# Substitutions in a nanobody against tRNA 5-carboxymethoxyuridine methyltransferase

Target, bacterial tRNA 5-carboxymethoxyuridine methyltransferase: MTPVSGTQGYGENAAALADQYESIAFADVHRDVAHLIPAAPSRIADIGAGSGRDAAALARMGHAVVAVEPTPELRQEGQRRHALPNLEWVDDALPDLALLRRQGRAFDVIMLTAVWMHLDANERRQGMQALAALLAPQGQILMSLRHGPVPPGRRMFDVPAQETIALAADHGLSSHHLSEREDMLDRADVSWSFLGLRRG

Starting nanobody, numbered sequentially along the chain: EVQLLESGGGLVQPGGSLRLSCAASGRTSSILIMAWFRQAPGKERELVSEIWNTGSIYYADSVKGRFTISRDNSKNTLYLQMNSLKPEDTAVYYCNAMYIYQYDWVDYWGQGTLVTVSS

Co-folded model of the target and the binder:
């Protein structure tokens, strides 16, 4: 099995990775869905939190945030960078989210930023089931998706937003937001979708 | 923007050596990783070796002990010293540069340089 570039040496390079993740502000990354995030303190999960850029921003807004990151070195770097009492770190991952589910957790917002397109079709089916189980009755899932040619040497899939909407419908979820944005580096064959899903 | 230009490929006998170079230009200060990939006929492109801006280095098992990656920051140049070459090392070798922007990794690729190992 040939390793994928950019996945080797995370432990040795967690600080360098965190610097890059933190180089773009939460507000710029999520401007297309910022209006969907509740103003009132809410329970939020950030799945695939990395160094905690988004999770920390959400915690500073007053939310109770769970940063979900399976990589111990990234969690440690995030804990060092973002010492916030309302930010909790959990060693869990898609597609199963097994620890969160065993704990009986429920969230008003579940964030998936550039995570979903790294799951294959079976993993996406399992992941949607897990996400639906973690969603509070009035909760929503907010995700960003990269579209375009799959880079060589990376485990990534070009997942249409409509496929994800159809999959979510099997779990009683419907789309309440879909927008598209051109790539910020002006790559003509790359674009982004921002998708909001909720019950009913 | 980052441009990458490989050189140093060629025909060599088994057991021989070659040194590949990759000159990087453009906005190189944000690069986290530079890497060599290779693609043999009919096969998928595979990672050979990578070097992080921190100095951390990885080698694929198939080349460990035979290949050495290095970079010269003053020239923005990546090197791959390939020793004890085998016919199975025959491939087009690609230079790759990566950094994180927006949501995930951003890649730049060179055009590739052909390495042929045969008697």
């Amino acid at each position: 099995m040939t390793p994928v570039s950019g996945t080797q040496g995370y432990g040795e390079n967690a600080a360098a990775l965190a610097d890059q993740y933190e180089s773009i502000a939460f507000a710029d990354v999520h401007r297309d869905v910022a209006h969907l995030i509740p103003a009132a303190p809410s329970r939020i999960a950030d799945i695939g939190a990395g160094s905690g850029r988004d999770a920390a921003a959400l915690a500073r807004m007053g939310h109770a945030v769970v940063a979900v990151e399976p990589t111990p070195e990234l969690r440690q770097e995030g804990q060092r960078r973002h010492a916030l009492p309302n930010l909790e770190w959990v060693d869990d991952a898609l597609p199963d989210l097994a620890l969160l589910r065993r704990q009986g957790r429920a969230f008003d917002v579940i964030m998936l930023t550039a995570v979903w397109m790294h799951l294959d079709a079976n993993e996406r089916r399992q992941g949607m089931q897990a996400l639906a189980a973690l969603l509070a009755p009035q909760g929503q899932i907010l995700m960003s998706l990269r579209h375009g040619p799959v880079p060589p040497g990376r485990r990534m899939f070009d997942v249409p937003a409509q496929e994800t909407i159809a999959l979510a419908a099997d779990h009683g979820l419907s789309s309440h937001h879909l927008s598209e944005r051109e790539d910020m580096l002006d790559r003509a064959d790359v674009s982004w979708s921002f998708l909001g899903l909720r019950r009913g | 923007e980052v441009q990458l230009l490989e050189s140093g490929g060629g025909l060599v006998q088994p057991g021989g050596s070659l040194r590949l170079s990759c000159a990087a230009s453009g906005r190189t200060s944000s690069i986290l990783i530079m890497a060599w990939f290779r693609q043999a006929p009919g096969k998928e492109r595979e990672l050979v070796s990578e070097i992080w801006n921190t100095g951390s280095i990885y080698y694929a098992d198939s080349v460990k002990g035979r290949f050495t990656i290095s970079r010269d920051n003053s020239k923005n140049t990546l090197y791959l010293q390939m020793n004890s070459l085998k016919p199975e090392d025959t491939a087009v070798y690609y230079c790759n540069a990566m950094y994180i922007y927006q949501y995930d990794w951003v890649d730049y690729w060179g055009q590739g340089t052909l390495v042929t190992v045969s008697s």

All structures and outcomes here are computed, and none has been confirmed by experiment.

## 1. Y58N + Y101F

The binder's CDR2 Tyr58 rests on target Pro3 and Gln8, and its CDR3 Tyr101 on target Ile24, Met184 and Leu185. What happens with asparagine and phenylalanine?

Result: Predicted affinity holds about level, so the start remains the running best. Asn58 has no stable partner, while Phe101 keeps all three, suggesting the hydroxyl is dispensable. Binder Asp104 gains salt bridges to target Arg146 and Arg187.

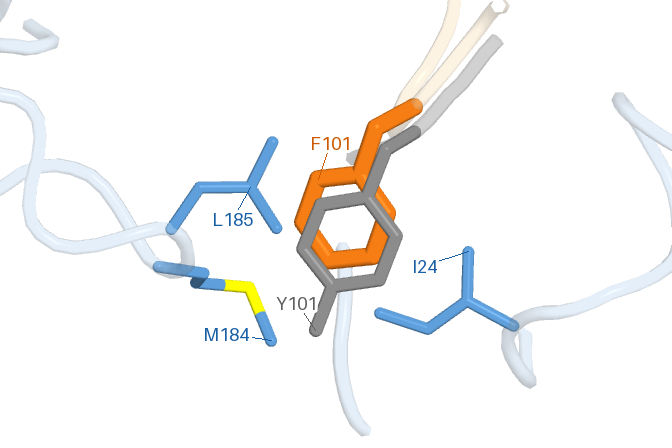
Y101F beside target Ile24, Met184 and Leu185, with the old side chain gray, the new one orange and target residues blue. Dashes in these pictures mark polar contacts in a single prediction; the text goes by what most predictions agree on, which may be fewer bonds.

## 2. L32H + D107E

CDR1 Leu32 lies against target Ala16 and Gln20, and CDR3 Asp107 pairs with target Arg154. How do histidine and a longer acid fare?

Result: The calculation strongly disfavors this candidate. It yields no reliable binding pose, so lost nonpolar packing or a displaced charge are only guesses.

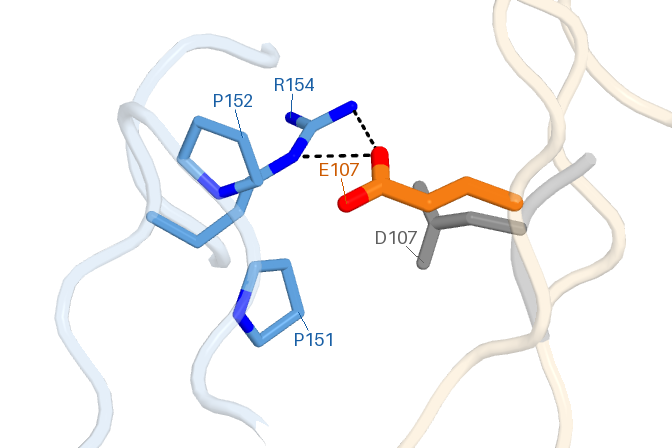
D107E with target Pro151, Pro152 and Arg154.

## 3. Y101F + Y103Q

Tyr101 covers its hydrophobic patch. CDR3 Tyr103 contacts target Val29, Thr113, Trp192 and Phe194, hydrogen-bonding to Arg181 and the Val29 backbone. What follows from phenylalanine at 101 and glutamine at 103?

Result: The candidate roughly ties with the running best and is not kept. Phe101 retains the patch, and Gln103 settles against target Tyr21 and Arg53. Position 103 apparently needs no ring.

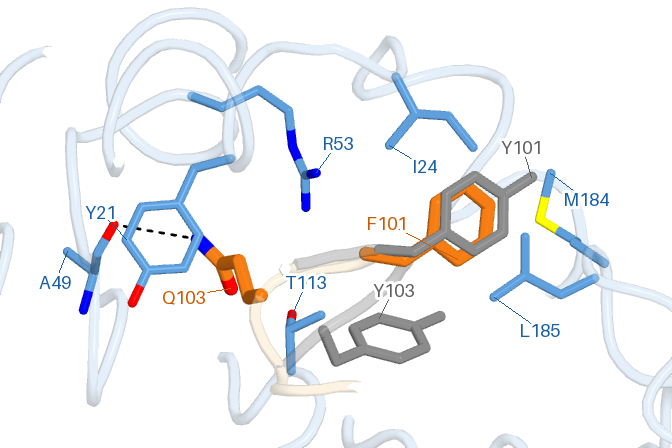
Y103Q and Y101F near target Tyr21, Arg53, Ile24 and Leu185, with the old binder laid onto the new pose.

## 4. Y101H + Q102E

Tyr101 and its CDR3 neighbor Gln102 both touch target Met184. What do histidine and an acid do here?

Result: The calculation has no real preference, and the start stays. His101 preserves the ring's contacts. Glu102 forms a salt bridge with target Arg181, perhaps offset by repulsion from target Asp183.

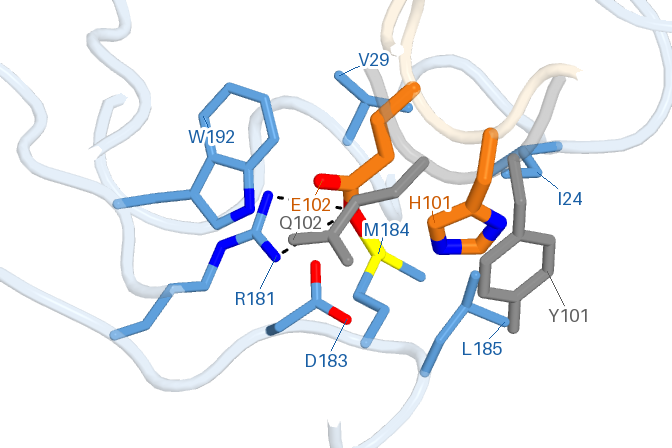
Q102E and Y101H with target Ile24, Arg181, Asp183 and Met184.

## 5. S30G + W52T

The backbone of CDR1 Ser30 hydrogen-bonds to target Gln20, while CDR2 Trp52 covers target Tyr10, Asn13 and Leu17. What if both shrink?

Result: Predicted affinity falls steeply, and no dependable pose emerges. Losing the broad indole surface is a plausible cause, though glycine may also loosen CDR1.

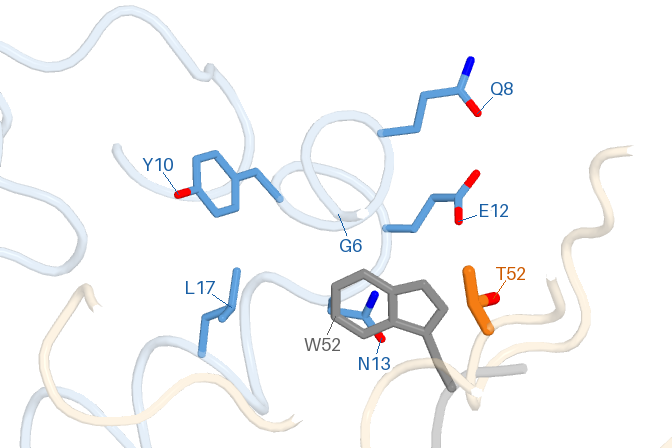
W52T with target Tyr10, Asn13 and Leu17.

## 6. S30N + Y99R

Ser30 has that backbone bond, and CDR3 Tyr99 only grazes target Gln20 and Leu185. How do asparagine and arginine compare?

Result: This candidate is superior by the score and becomes the running best. Asn30 keeps the bond, and Arg99 remains peripheral. Binder Asp104 trades target His118 for salt bridges to Arg146 and Arg187, but those also appear in candidate 1, so the contacts leave the gain unexplained.

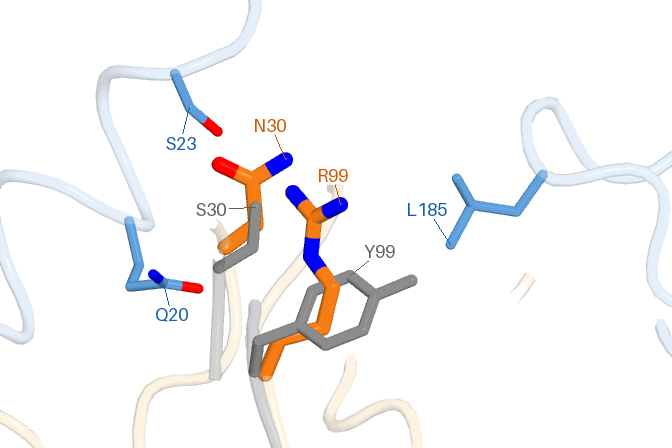
Y99R and S30N with target Gln20, Ser23 and Leu185.

## 7. N53L + I100F

CDR2 Asn53 brushes target Ala16. CDR3 Ile100 sits against target Gln20 and Tyr21, its backbone bonded to Gln20. What comes of bulkier hydrophobic residues?

Result: By the model, the candidate is less likely to bind. Leu53 finds no lasting contact. Phe100 still packs, but binder positions 30 and 100 both lose their backbone bonds to target Gln20, possibly because the ring crowds that helix.

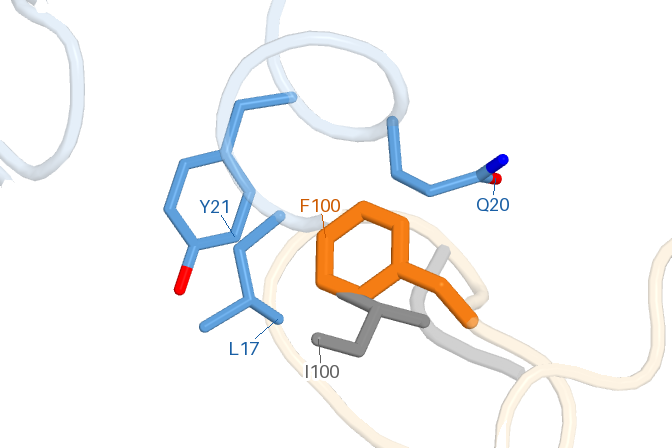
I100F with target Leu17, Gln20 and Tyr21.

## 8. Q102E + Y103D

In the running best, Gln102 leans on target Trp192, and Tyr103 on target Tyr21, Arg53 and Thr113. What happens when both become acids?

Result: Predicted affinity rises, and both substitutions carry forward. Glu102 pairs with target Arg181 and Asp103 with target Arg53. These salt bridges probably outweigh repulsion from the target's nearby Asp183 and Asp54, though neither substitution is tested alone.

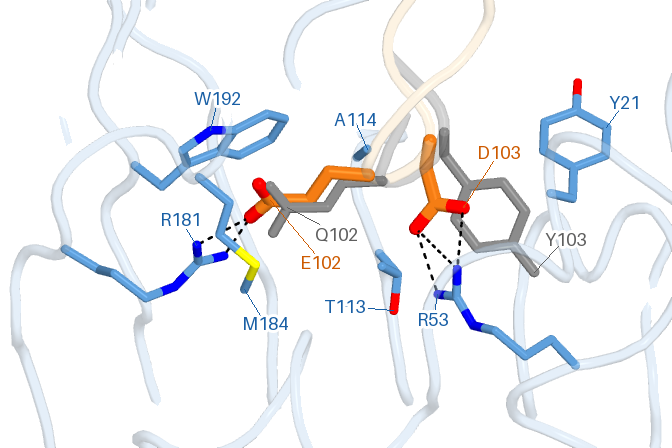
Q102E and Y103D with target Arg53, Arg181, Met184 and Trp192.

## 9. I33F + D104F

CDR1 Ile33 has no consistent partner, whereas CDR3 Asp104 bridges target Arg146 and Arg187 and touches Trp192. How do two phenylalanines fare?

Result: The candidate is far inferior by the score. Phe33 reaches target Thr7, and Phe104 meets target Ala114 and Trp192. This packing seems a poor exchange for two salt bridges.

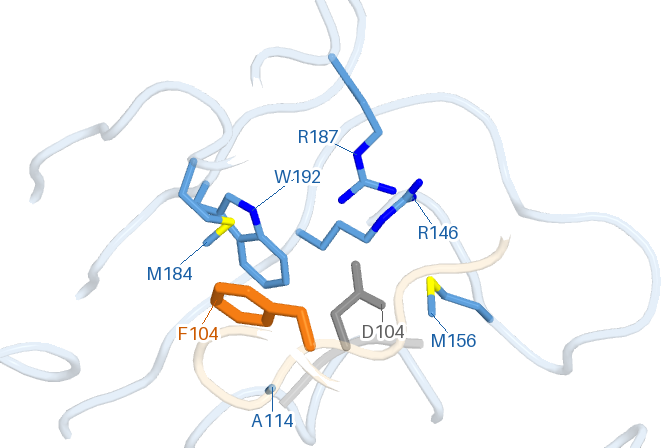
D104F with target Ala114, Arg146, Arg187 and Trp192.

## 10. R99Y + D103S

Arg99 skims target Gln20, Ser23 and Leu185, and Asp103 pairs with target Arg53. What if both lose their charge?

Result: The calculation disfavors the pair. Tyr99 contacts target Leu185, and Ser103 offers Arg53 only a hydrogen bond. Binder Asp104 also loses both salt bridges, so weaker charge pairing is a likely cause.

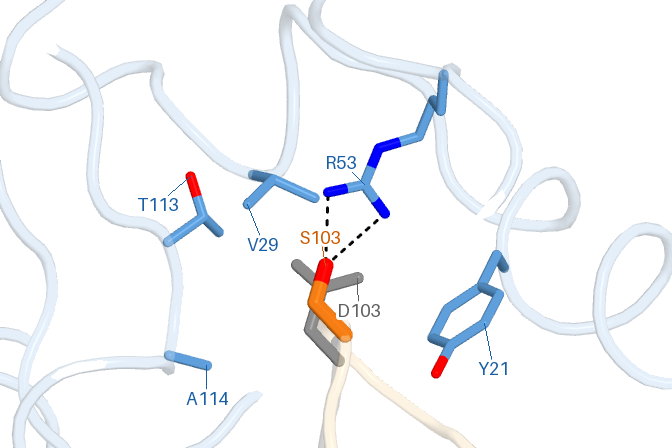
D103S with target Tyr21, Arg53 and Thr113.

## 11. L32M + D104E

Leu32 touches target Ala16 and Gln20, and Asp104 holds its two target arginines. What do longer, chemically similar side chains do?

Result: Predicted affinity falls. Met32 adds target Leu17, while Glu104 leaves the arginines for target Ala114, Met117 and His118, keeping Trp192. Length seems to matter at 104 as well as charge.

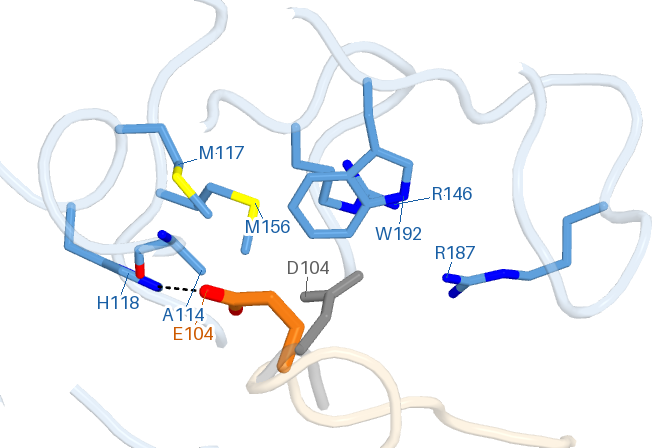
D104E with target Met117, His118, Arg146 and Arg187.

## 12. E50D + Y101L

CDR2 Glu50 hydrogen-bonds to target Ser5, and Tyr101 spans target Ile24, Met184 and Leu185. How do aspartate and leucine compare?

Result: The model rates this candidate less likely to bind. Asp50 loses the bond, perhaps for lack of reach, and Leu101 retains only Leu185. Either loss could contribute.

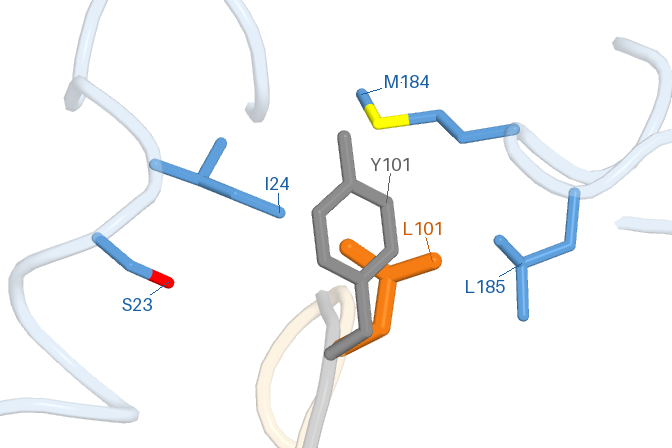
Y101L with target Ile24, Met184 and Leu185.

## 13. Y101I + Y108S

Tyr101 spans the same patch, and CDR3 Tyr108 lightly touches target Leu185. What follows from replacing both rings?

Result: The candidate is inferior by the score. Ile101 keeps only Leu185, and Ser108 has no regular partner. Binder Glu102 also leaves target Trp192, suggesting an unhelpful shift in the loop.

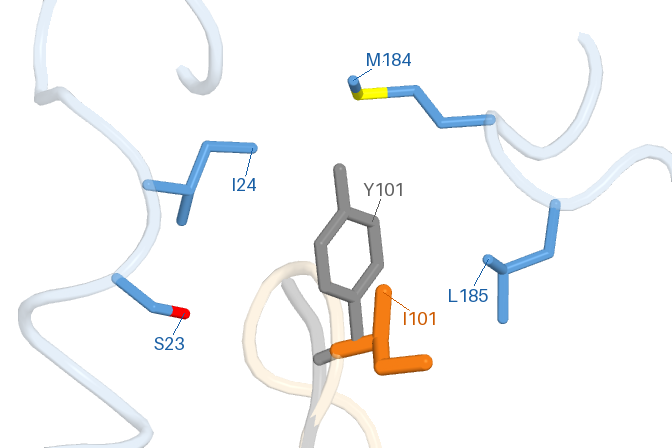
Y101I with target Ile24, Met184 and Leu185.

## 14. Y101E + V106M

Tyr101 shares target Leu185 with CDR3 Val106, which also touches target Arg187. What do glutamate and methionine bring?

Result: Predicted affinity falls sharply. Met106 keeps valine's partners, while Glu101 retains only Leu185. An unpaired charge beside a hydrophobic patch may be the main cost.

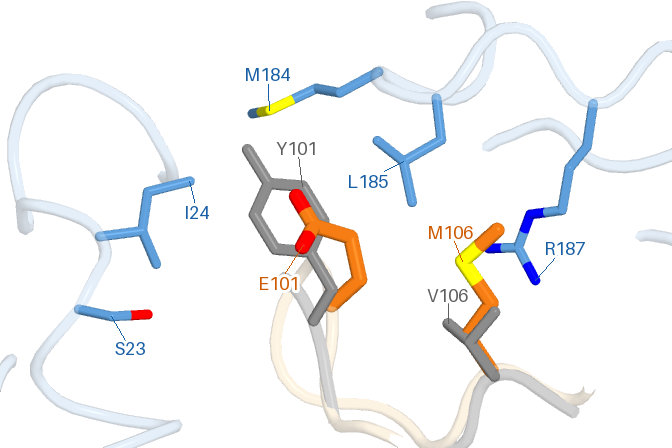
Y101E and V106M with target Ile24, Met184, Leu185 and Arg187.

## 15. I33H + D104L

Ile33 lacks a firm contact, and Asp104 pairs with target Arg146 and Arg187. How do histidine and leucine fare?

Result: By the model, binding is much less likely. His33 merely brushes target Thr7. Leu104 nestles among target Ala114, Arg146, Met156 and Trp192 but cannot form salt bridges, a loss shared by every replacement at 104.

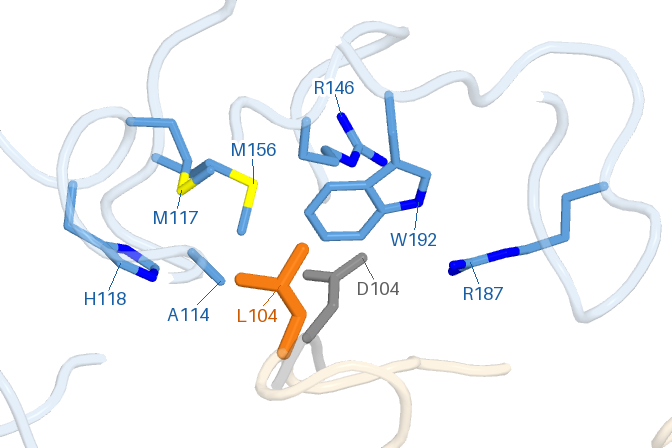
D104L with target Arg146, Met156, Arg187 and Trp192.

## 16. Y58L + E102K

Tyr58 now touches target Gln8 and Gly9 and hydrogen-bonds to Glu12, while Glu102 pairs with target Arg181. What happens with leucine and a reversed charge?

Result: The calculation heavily disfavors this candidate. Leu58 keeps only Gln8, and Lys102 lands near target Arg31 and Arg181, probably turning attraction into repulsion.

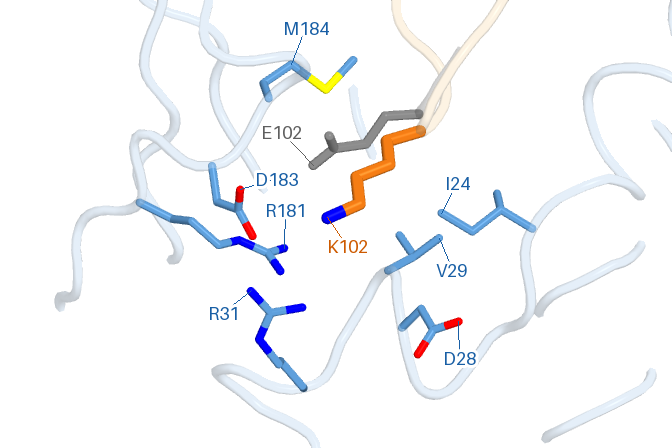
E102K with target Arg31, Arg181, Asp183 and Met184.

## 17. M98S + Y101G

CDR3 Met98 hardly reaches target Arg154, and Tyr101 covers target Ile24, Met184 and Leu185. What if both become much smaller?

Result: The candidate is more likely to bind, by the model, and becomes the running best. Ser98 hydrogen-bonds to target Ser5, while Gly101 gives up most of the packing. Binder Ile33 and framework Phe37 gain contacts with the target's N-terminus. The new bond or a more flexible loop may help, but their effects cannot be separated.

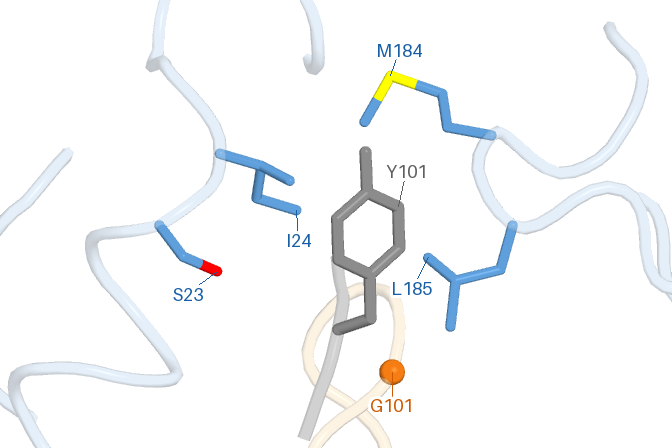
Y101G with target Ile24, Met184 and Leu185.

## 18. E102L + D103N

Glu102 pairs with target Arg181 and now hydrogen-bonds to target Trp192 and the Met184 backbone. Asp103 pairs with target Arg53. How do neutral replacements compare?

Result: Predicted affinity falls, so the running best stands. Leu102 packs against target Val29, Met184 and Trp192, and Asn103 hydrogen-bonds to target Arg53 and touches Thr113. These contacts apparently cannot replace the salt bridges.

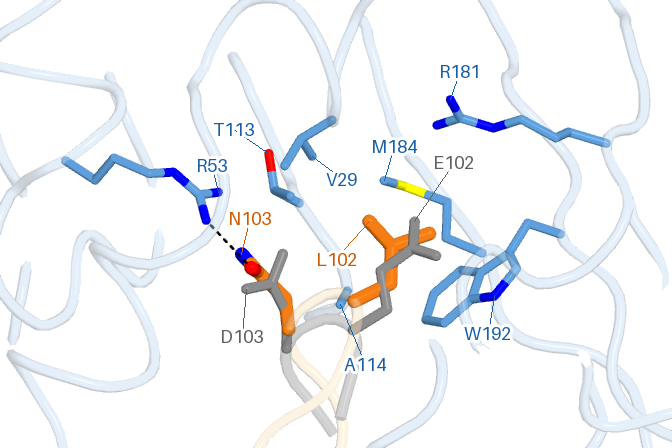
E102L and D103N with target Arg53, Thr113, Arg181 and Trp192.

## What this target wants

Candidate 17 is the best overall, carrying S30N + M98S + Y99R + Y101G + Q102E + Y103D. The calculation strongly favors it over the start and is confident in its interface.

Final design: EVQLLESGGGLVQPGGSLRLSCAASGRTSNILIMAWFRQAPGKERELVSEIWNTGSIYYADSVKGRFTISRDNSKNTLYLQMNSLKPEDTAVYYCNASRIGEDDWVDYWGQGTLVTVSS

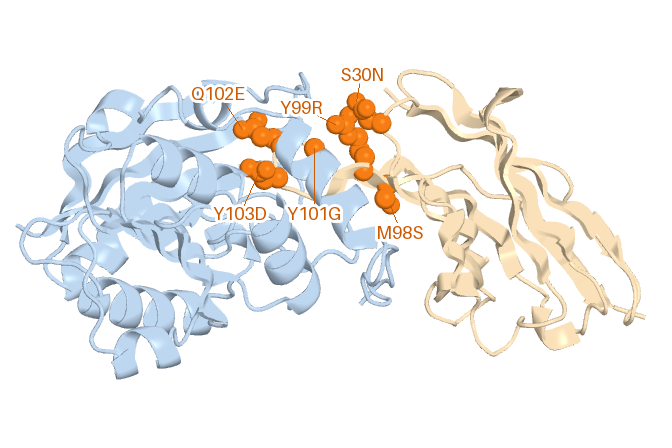
The final complex, with the target pale blue, the binder pale orange and side chains that differ from the start as orange spheres.

The predictions favor an acidic CDR3 facing the target's arginines: Glu102 for Arg181, Asp103 for Arg53, Asp104 for Arg146 and Arg187, and Asp107 for Arg154. At 104, only the short acid makes both bridges.

They also favor keeping binder Leu32, Trp52, Ile100 and Trp105 as hydrophobic cover for the target helix spanning Asn13 to Tyr21. The binder's small polar Thr54 and Ser56 hydrogen-bond to target Asn13, while its Glu50, Asn96 and Ser98 bond to target Ser5 or the Gly6 backbone. Binder position 101 accepts a ring or, alongside Ser98, glycine.

Since substitutions come in pairs, individual blame is uncertain. Still, the predictions argue against stripping charge from the final design's positions 102 to 104, placing lysine at 102, shrinking Trp52, enlarging Ile100, or putting leucine, isoleucine or glutamate at 101.